How does an antibody hold a protein surface that is greasy in the middle and charged around the edge? Oily side chains must cover the centre, while the polar groups around it must find partners without setting like charges against each other. The target here is the OCT domain of the GTPase Obg from Desulfitobacterium hafniense. All structures and binding verdicts below are computed; nothing has been measured.

Target sequence: TQASAPHRFELTREGDFFVVSGKEVEKHVQMTMFDREDGLYRFQNILKAMGIERALLDEGIKVGDKVRIAGIEFEWEE

Starting heavy and light chains: VH: EVQLVESGGGLVKPGGSLKLSCAASGFTFSSYDMSWVRQTPEKRLELVAHIFVDPSIIYYPDTVKGRFTISRDNAKNTLYLQMSSLKSEDTAMYYCTRFEIDDRAYDYWGQGTTLTVSS VL: DIVMTQSHKFMSTSVGDRVSITCKASQDVDDYLAWYQQRPGQSPKLLIYSASNRHTGVPDRFTGSGSGTDFTFTISSVQAEDLAVYYCQQAFMLPITFGGGTKLEIK

Folding the sequences together gives this model.
């Protein structure tokens, strides 16, 4: 619904990519990706905690679709 | 002994394409993040692309996003960089380098391969 | 992007001297700081990681110190083979960024 509170991130589409942007999400992602073996789990937790996972699901993302956040590109899983 | 050997550099006109390869040996290639780092004529070092141990997870800086594609073939111990829509600013020595995540540093570098983008 | 600044592009020294090269980060990078040596015509070579740890095989005369934003790389007794450009690099956050380099010259 368009009247909800401002989001901390923006979700857009560019070609085959679901694109997530915003200062806060970009900072978290850019800092987390080198955190040892747990970097992927922390990344997934950031997506969930910020409501990004829900927004992507609401936009119809499916396994194998491509996502870009803060220069990081990956394929959606689970 | 760890070895990284780049190939595929050359002279290309603006708007052109070129694919770089890097043959890795002496270590378990699939266990390491890998990067392409370039050195400009002004001797500045710049990250071009980073591919994680999970090869579906990749980082591109804004300067190359949409134009360059990094990939790896773990069965062949080879790292690739497909470059397109080349600009004069892409002229550089391109290094294949191994990222040791525990140290957060590039602990081994290849000899580099030169790309020149010129009219 | 985190900007890494090496304020001296050139430094001139003599064999046997002590020399220090500085690197300043535009924001706190903890100790995620590395130093590289690039001799003429060669690829960069890792010397120091985590601000102060020597990479395997690096001579004791190379040391690093600092944390946060201010870092120093020191050669305690310069040798002729230390003629090179020295780069700092942060890996606190993406993109990984490098300093502009400091060229060490022998008088």
């Amino acid at each position: 619904t368009q009247a909800s509170a401002p989001h901390r991130f923006e979700l857009t589409r560019e070609g085959d990519f679901f694109v997530v942007s915003g200062k806060e999400v970009e900072k978290h992602v850019q800092m987390t990706m080198f955190d040892r073996e747990d970097g992927l789990y922390r990344f997934q937790n950031i997506l969930k905690a910020m409501g990004i996972e829900r927004a992507l699901l609401d936009e119809g993302i499916k396994v194998g679709d491509k996502v870009r956040i803060a220069g990081i590109e990956f394929e959606w899983e689970e | 002994e760890v070895q990284l050997v780049e190939s595929g550099g050359g002279l290309v006109k603006p708007g052109g394409s070129l694919k770089l390869s890097c043959a890795a040996s002496g270590f378990t290639f699939s266990s390491y993040d890998m990067s392409w780092v370039r050195q400009t004529p002004e001797k500045r070092l710049e990250l071009v692309a980073h591919i994680f141990v999970d090869p579906s997870i990749i980082y591109y800086p804004d300067t190359v996003k949409g134009r360059f594609t990094i990939s790896r073939d773990n069965a062949k111990n080879t790292l690739y960089l497909q470059m397109s829509s080349l600009k004069s600013e892409d002229t550089a020595m391109y290094y294949c380098t191994r990222f040791e995540i525990d140290d957060r540093a590039y602990d081994y570098w290849g000899q580099g391969t030169t790309l020149t983008v010129s009219s | 992007d985190i900007v890494m600044t090496q304020s001296h592009k050139f430094m001139s020294t003599s064999v046997g001297d002590r020399v220090s090269i500085t690197c300043k980060a535009s924001q706190d990078v903890d100790d995620y700081l590395a130093w590289y040596q690039q001799r003429p015509g060669q690829s960069p070579k890792l010397l120091i990681y985590s601000a102060s740890n020597r990479h395997t095989g690096v001579p004791d005369r190379f040391t690093g110190s600092g944390s946060g934003t201010d870092f120093t790389f020191t050669i305690s007794s310069v040798q002729a083979e230390d003629l090179a450009v020295y780069y700092c690099q942060q890996a606190f956050m993406l993109p990984i960024t490098f300093g502009g380099g400091t060229k060490l010259e022998i008088k």

Residues are numbered straight along each chain, not by an antibody scheme. On the target, Met31, Met33, Phe34, Leu40, Phe43, Ile72 and Phe74 form the greasy part, and Asp35, Glu73, Glu75 and Glu77 supply negative charge. In the starting design, heavy-chain His50, Phe52, Phe99, Ile101 and Arg104 and light-chain Leu94 and Ile96 crowd around target Phe34. Heavy-chain Ile58 and Tyr60 pair backbone to backbone with target Glu73 and Gly71. Heavy-chain Asp54 sits close to target Glu77, acid near acid.

## Heavy-chain Y59N + R104V

Heavy-chain Tyr59 lies against target Gly71 and Ile72. Heavy-chain Arg104 covers target Phe34 and forms a salt bridge with target Asp35. Does changing both, Y59N + R104V, damage the interface?

Yes, binding is predicted to suffer badly, and the starting design stays the current lead. The model settles on no reliable placement for either new residue, so their contacts can't be read. One likely factor is that valine has no charge to offer Asp35.

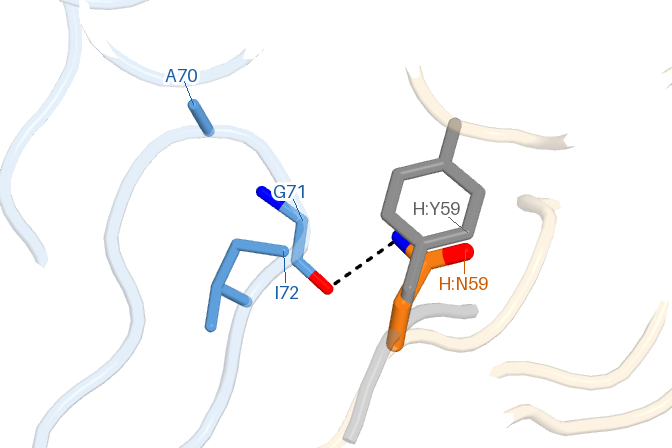
Close-up of heavy-chain Y59N near target Ala70, Gly71 and Ile72, with the old side chain in gray, the new one in orange and the target in blue. Throughout, dashed lines are the polar contacts of just the one model drawn; a bond that most other predictions lack is treated as absent in the text.

## Heavy-chain S56N + I57Y

Heavy-chain Ser56 only grazes target Glu73, Phe74, Glu75 and Glu77, and heavy-chain Ile57 rests on target Leu40. Good or bad for binding: S56N + I57Y?

Good, and by a wide margin, according to the prediction; this variant becomes the current lead. Tyr57 now packs against target Met33, Leu40, Phe43 and Phe74 and hydrogen-bonds to Gln44. Asn56 packs on Phe74 and Glu75, and its side chain bonds to the Glu75 backbone. Heavy-chain Asp54 is no longer crowded against Glu77. Tyrosine's larger, aromatic side chain probably suits this greasy patch, though the two mutations are not tested apart.

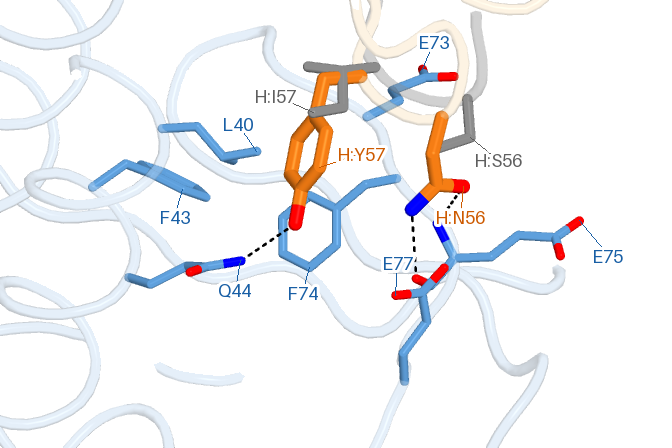
Close-up of heavy-chain S56N and I57Y beside target Leu40, Phe43, Gln44, Phe74 and Glu75.

## Heavy-chain N56S + I58K + light-chain F92E

In the current lead, heavy-chain Asn56 holds target Phe74 and Glu75, Ile58 pairs with the Glu73 backbone, and light-chain Phe92 covers target Met31. True or false: with N56S + I58K and light-chain F92E, the binder no longer holds the target as well?

True; binding is predicted to be weaker, and the lead stays. Ser56 and light-chain Glu92 make only glancing contact, while Lys58 keeps its backbone pairing. Heavy-chain Asp54 is again near Glu77. Serine is probably too short to replace asparagine's contacts, but three mutations share this result.

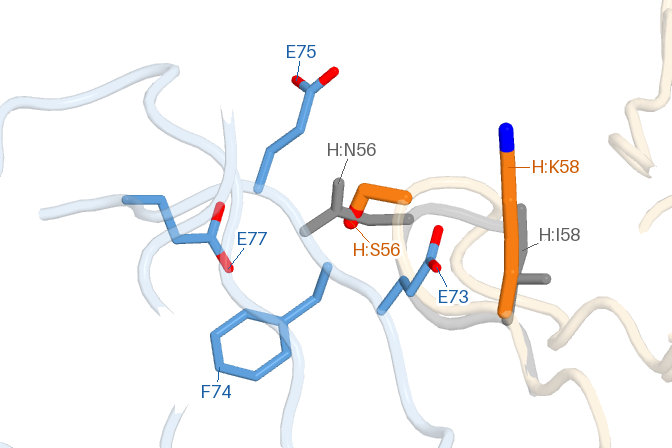
Close-up of heavy-chain N56S and I58K near target Glu73, Phe74, Glu75 and Glu77.

## Heavy-chain N56I + R104Y

Heavy-chain Asn56 still grips target Phe74 and Glu75. Arg104 packs on target Phe34, bonds through its side chain to that residue's backbone, and pairs with Asp35. Does N56I + R104Y compromise binding?

Yes, severely, in the model's estimate, so the lead is unchanged. Neither new residue has a dependable position. A plausible reason is lost polarity: isoleucine cannot make asparagine's side-chain hydrogen bond, and tyrosine lacks arginine's positive charge.

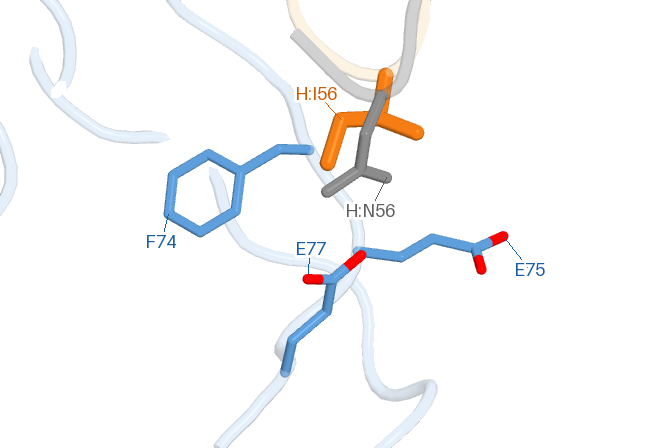
Close-up of heavy-chain N56I near target Phe74, Glu75 and Glu77.

## Heavy-chain N56S + Y57I + light-chain F92G

Heavy-chain Tyr57 spans target Met33, Leu40, Phe43 and Phe74 and bonds to Gln44; its neighbour Asn56 holds Phe74 and Glu75. Light-chain Phe92 covers target Met31. Is N56S + Y57I with light-chain F92G an upgrade over the current lead?

No, it is predicted to be a steep downgrade, and the lead stays. Ile57 and light-chain Gly92 make only slight contact; Ser56 still packs on Glu75. Heavy-chain Asp54 returns to Glu77's vicinity. Isoleucine has neither the ring nor the hydroxyl of tyrosine, which likely matters here, although the three changes arrive together.

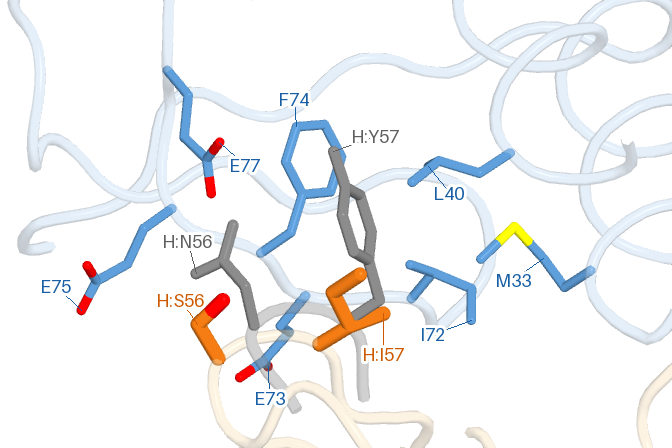
Close-up of heavy-chain N56S and Y57I near target Met33, Leu40, Ile72, Phe74 and Glu75.

## Heavy-chain D54N + I58D

Heavy-chain Asp54 packs on target Leu40, and Ile58 pairs with the Glu73 backbone. Does D54N + I58D favour binding or disfavour it?

It disfavours it, the prediction says, and the lead stays. Asn54 just grazes Leu40. Asp58 keeps the backbone pairing, but heavy-chain His50 and Phe52 lose their packing on target Phe34, and Asn56 loses Phe74. Placing a negative side chain beside Glu73 may contribute through repulsion.

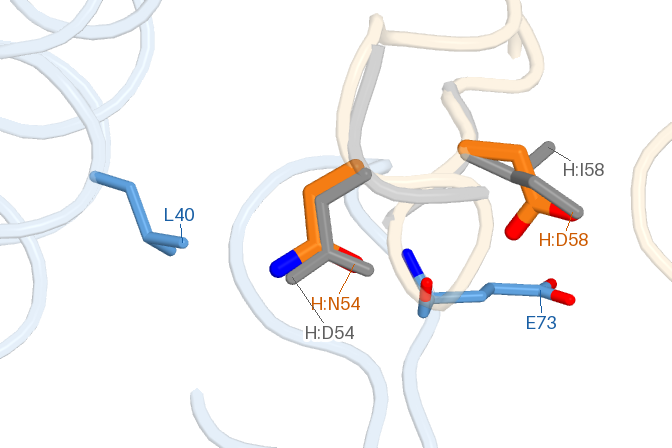
Close-up of heavy-chain D54N and I58D near target Leu40 and Glu73.

## Heavy-chain I58V + R104M + light-chain L94Y

Heavy-chain Ile58 pairs with target Glu73, and Arg104 holds Phe34 and Asp35. Light-chain Leu94 pairs with the Gln30 backbone and packs on Gln30, Met33 and Phe34. Would you expect I58V + R104M with light-chain L94Y to harm the interface?

Yes, binding is expected to suffer greatly, and the lead stays. Val58 keeps its pairing and also packs on Glu73. Met104 moves onto Met33, without the salt bridge. Light-chain Tyr94 keeps a backbone bond to Gln30 but loses its packing. Methionine's lack of charge is one likely cause among three mutations.

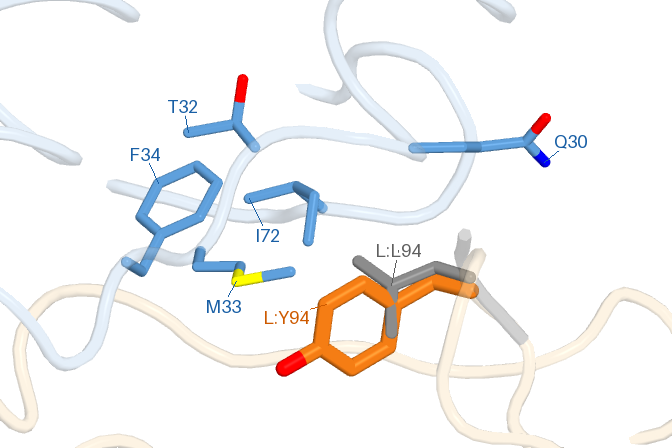
Close-up of light-chain L94Y near target Gln30, Thr32, Met33, Phe34 and Ile72.

## Heavy-chain N56H + I58A + F99L

Heavy-chain Asn56 holds target Phe74 and Glu75, Ile58 pairs with Glu73, and Phe99 packs on Phe34. Good or bad for binding: N56H + I58A + F99L?

Bad, by prediction, and the lead stays. Ala58 and Leu99 keep the contacts of the residues they replace, but His56 only skims the surface. Heavy-chain His50 and Phe52 also come away from Phe34. Histidine, a bulkier ring, apparently doesn't reproduce asparagine's fit, though this variant can't prove that is the cause.

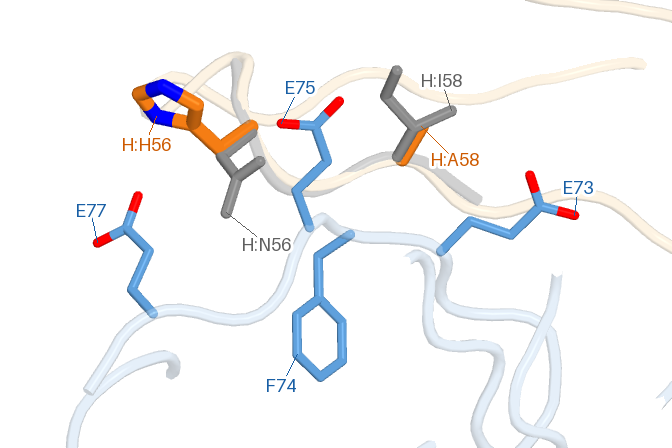
Close-up of heavy-chain N56H and I58A near target Glu73, Phe74, Glu75 and Glu77.

## Heavy-chain Y59R + D102E + light-chain I96V

Heavy-chain Tyr59 packs on target Gly71 and Ile72, Asp102 forms a salt bridge with Arg36, and light-chain Ile96 packs on Phe34. True or false: with Y59R + D102E and light-chain I96V, the binder holds the target less well than the current lead?

True, and much less well, in the model's view; the lead stays. Yet all three new residues keep the contacts of the old ones. The losses are elsewhere: heavy-chain His50 and Phe52 leave Phe34, and Tyr60 loses its pairing with Gly71. These contacts don't explain why the drop is so large.

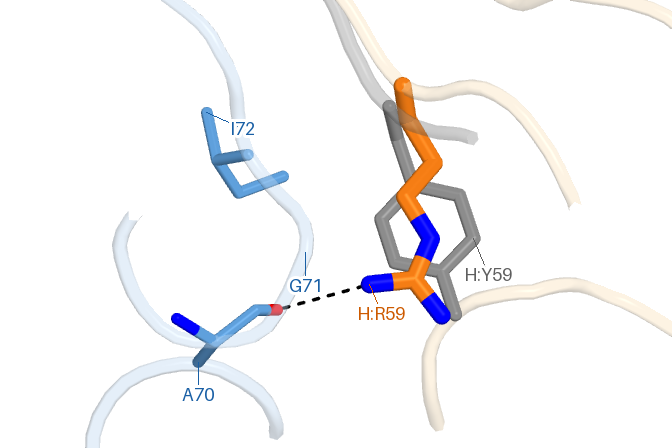
Close-up of heavy-chain Y59R near target Ala70, Gly71 and Ile72.

## Heavy-chain Y59F + F99T

Heavy-chain Tyr59 packs on target Gly71 and Ile72, and Phe99 packs on Phe34. Does Y59F + F99T compromise binding?

Yes, binding is predicted to be compromised, and the lead stays. Phe59 keeps both contacts, but Thr99 has no lasting one. Heavy-chain Phe52 loses Phe34, and light-chain Leu94 loses its pairing with Gln30. Threonine is probably too small and polar to cover Phe34.

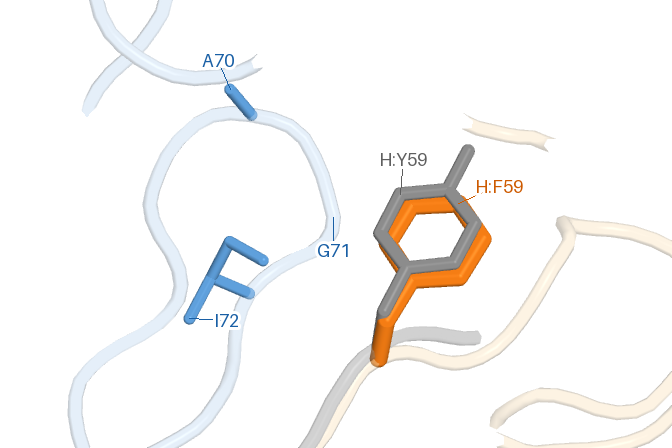
Close-up of heavy-chain Y59F near target Ala70, Gly71 and Ile72.

## Heavy-chain D33L + I58K + I101P

Heavy-chain Asp33 brushes target Phe34, Ile58 pairs with Glu73, and Ile101 packs on Phe34. Is D33L + I58K + I101P an upgrade over the current lead?

Yes, a clear upgrade by prediction, and it becomes the current lead. Leu33 makes only light contact, Lys58 keeps the backbone pairing, and Pro101 shifts to target Asp35 and Arg36. Several contacts with Phe34 disappear, so the contact pattern doesn't account for the gain. Perhaps it helps that D33L and I58K make the binder less negative against an acid-rich surface.

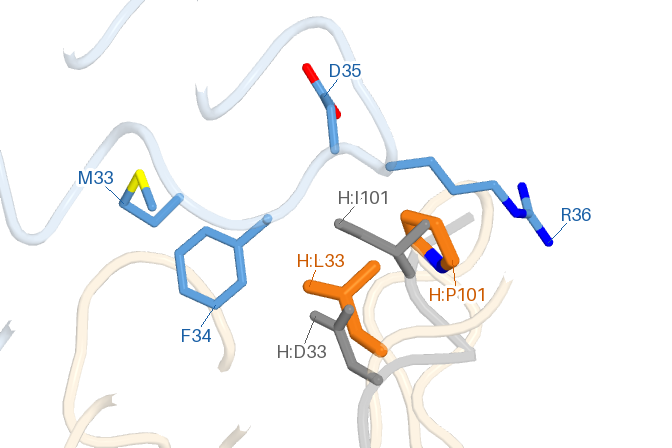
Close-up of heavy-chain D33L and I101P near target Met33, Phe34, Asp35 and Arg36.

## Heavy-chain S31L + Y57D

Heavy-chain Ser31 makes a backbone hydrogen bond to target Arg36, and Tyr57 packs on Leu40, Phe43 and Phe74. Does S31L + Y57D favour binding or disfavour it?

It strongly disfavours it, as modelled, and the lead stays. Neither new residue has a trustworthy position. Aspartate's charge is likely a poor match for the greasy patch that tyrosine covered, but S31L may share the blame.

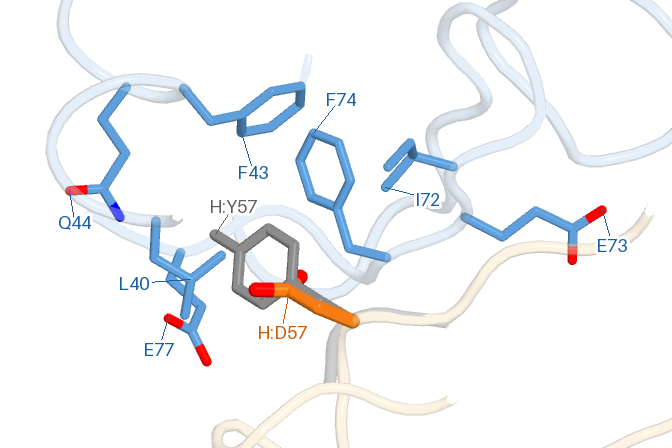
Close-up of heavy-chain Y57D, with the variant laid onto the earlier design's pose, near target Leu40, Phe43, Gln44 and Phe74.

## Heavy-chain F99L + D102G + Y106F

Heavy-chain Phe99 packs on target Phe34, Asp102 brushes Arg36, and Tyr106 has no steady contact with the target. Would F99L + D102G + Y106F damage the interface?

No, it is predicted to benefit binding plainly, and this variant becomes the current lead. Leu99 still covers Phe34, and Gly102 pairs backbone to backbone with Phe34 and Asp35. Phe106 remains out of contact. Heavy-chain Leu33, His50 and Phe52 now pack on Phe34, while Tyr60 loses its pairing with Gly71. Glycine, with no side chain in the way, may ease the loop's close approach.

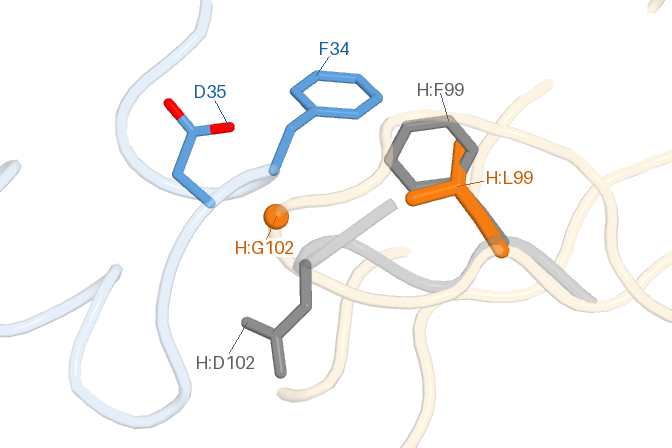
Close-up of heavy-chain F99L and D102G, with the old binder laid onto the new pose, near target Phe34 and Asp35.

## Heavy-chain N56H + Y59L + R104F

Heavy-chain Asn56 now bonds to target Glu77 as well as the Glu75 backbone, and packs on Phe74 and Glu75. Tyr59 packs on Gly71; Arg104 packs on Met31 and pairs with Asp35. Good or bad for binding: N56H + Y59L + R104F?

Bad, and heavily so in the prediction; the lead stays. His56 barely engages, Leu59 keeps Gly71, and Phe104 packs on Phe34. Heavy-chain Gly102 loses both backbone pairings. Phenylalanine cannot supply arginine's charge to Asp35, a likely part of the loss.

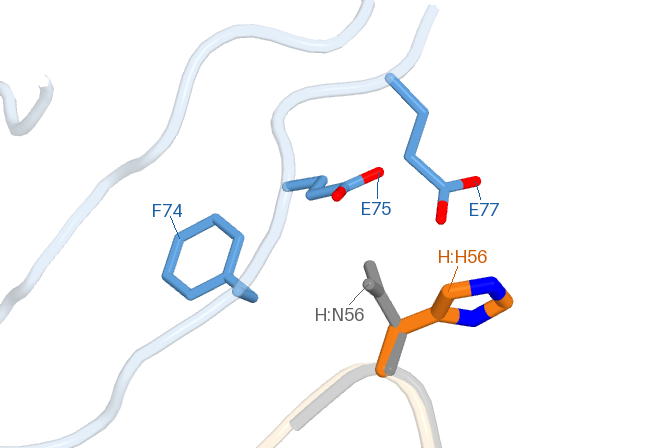
Close-up of heavy-chain N56H near target Phe74, Glu75 and Glu77.

## Heavy-chain F52L + light-chain L94Y

Heavy-chain Phe52 packs on target Met33, Phe34 and Ile72. Light-chain Leu94 makes a backbone bond to Gln30 and packs on Gln30, Met31 and Phe34. True or false: with F52L and light-chain L94Y, binding falls below that of the current lead?

True, and far below it, by prediction; the lead stays. Light-chain Tyr94 actually gains contacts, including Met33 and Ile72. Leu52, however, keeps only Met33, and heavy-chain His50 and Leu99 lose Phe34. Leucine probably covers less of the greasy surface than phenylalanine's ring does.

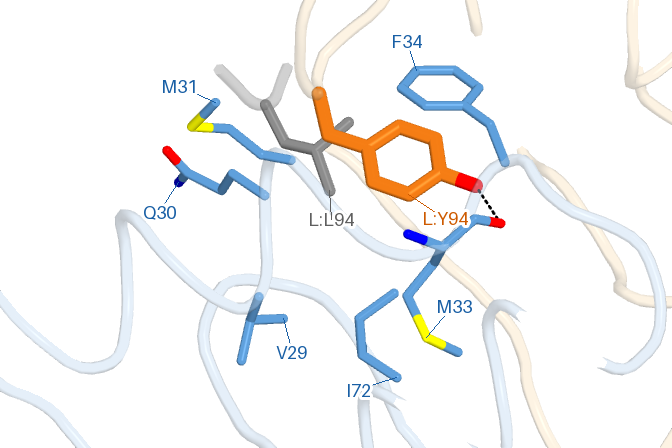
Close-up of light-chain L94Y near target Gln30, Met31, Met33, Phe34 and Ile72.

## Heavy-chain F52M + Y57V + Y59H

Heavy-chain Phe52 packs on target Met33, Phe34 and Ile72; Tyr57 packs on those first and last residues plus Leu40, Phe43 and Phe74; Tyr59 packs on Gly71. Does F52M + Y57V + Y59H compromise binding?

Yes, profoundly, the model predicts, and the lead stays. Met52 and Val57 each keep only Met33, whereas His59 holds Gly71 and adds Ile72. Heavy-chain Gly102 loses its pairings, although Tyr60 regains Gly71. The loss of two aromatic side chains over the greasy surface is a likely cause.

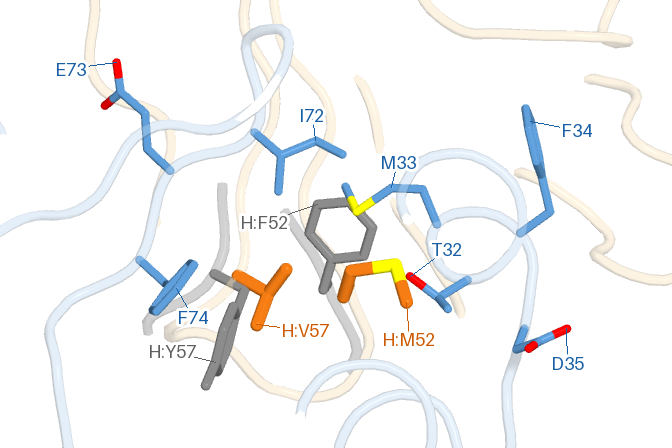
Close-up of heavy-chain F52M and Y57V near target Met33, Phe34, Ile72 and Phe74.

## Which design comes out best?

The best overall is the variant that became the lead with F99L + D102G + Y106F. It also carries S56N + I57Y and D33L + I58K + I101P, all in the heavy chain, and is predicted to bind far better than the start.

Final heavy and light chains: VH: EVQLVESGGGLVKPGGSLKLSCAASGFTFSSYLMSWVRQTPEKRLELVAHIFVDPNYKYYPDTVKGRFTISRDNAKNTLYLQMSSLKSEDTAMYYCTRLEPGDRAFDYWGQGTTLTVSS VL: DIVMTQSHKFMSTSVGDRVSITCKASQDVDDYLAWYQQRPGQSPKLLIYSASNRHTGVPDRFTGSGSGTDFTFTISSVQAEDLAVYYCQQAFMLPITFGGGTKLEIK

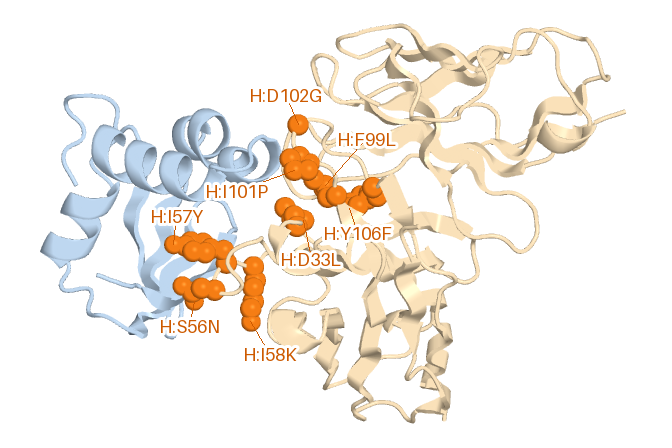
The whole final complex, with the target in pale blue, the binder in pale orange and the side chains that differ from the start as orange spheres.

## What does this target want from a binder?

Above all, the predictions favor an aromatic side chain at heavy-chain 57, where tyrosine covers target Leu40, Phe43 and Phe74. Isoleucine, aspartate and valine there all appear in heavily losing variants, though never alone. Phenylalanine at heavy-chain 52 looks similarly valuable over Met33, Phe34 and Ile72; leucine and methionine keep less contact.

Heavy-chain 56 seems to want a compact polar side chain that can hydrogen-bond by Glu75. Asparagine does this; serine, isoleucine and histidine appear only in losing replacements. At heavy-chain 104, arginine's positive charge answers Asp35, and every variant with an uncharged residue there falls far behind, always with other mutations present.

Some positions are more forgiving. Heavy-chain 58 pairs through its backbone, so its contact survives many side chains; lysine occurs in both a losing and a winning variant, while aspartate beside Glu73 looks risky. Heavy-chain 99 needs a greasy residue over Phe34: leucine can serve, threonine loses contact. Glycine at heavy-chain 102 accompanies useful backbone pairing.

Tyrosine at heavy-chain 59 and leucine at light-chain 94 are best kept, since every variant replacing them loses, although contacts alone don't show why. What to avoid is acid facing the target's acids, charge over its greasy patch, and small side chains where an aromatic ring is doing the covering.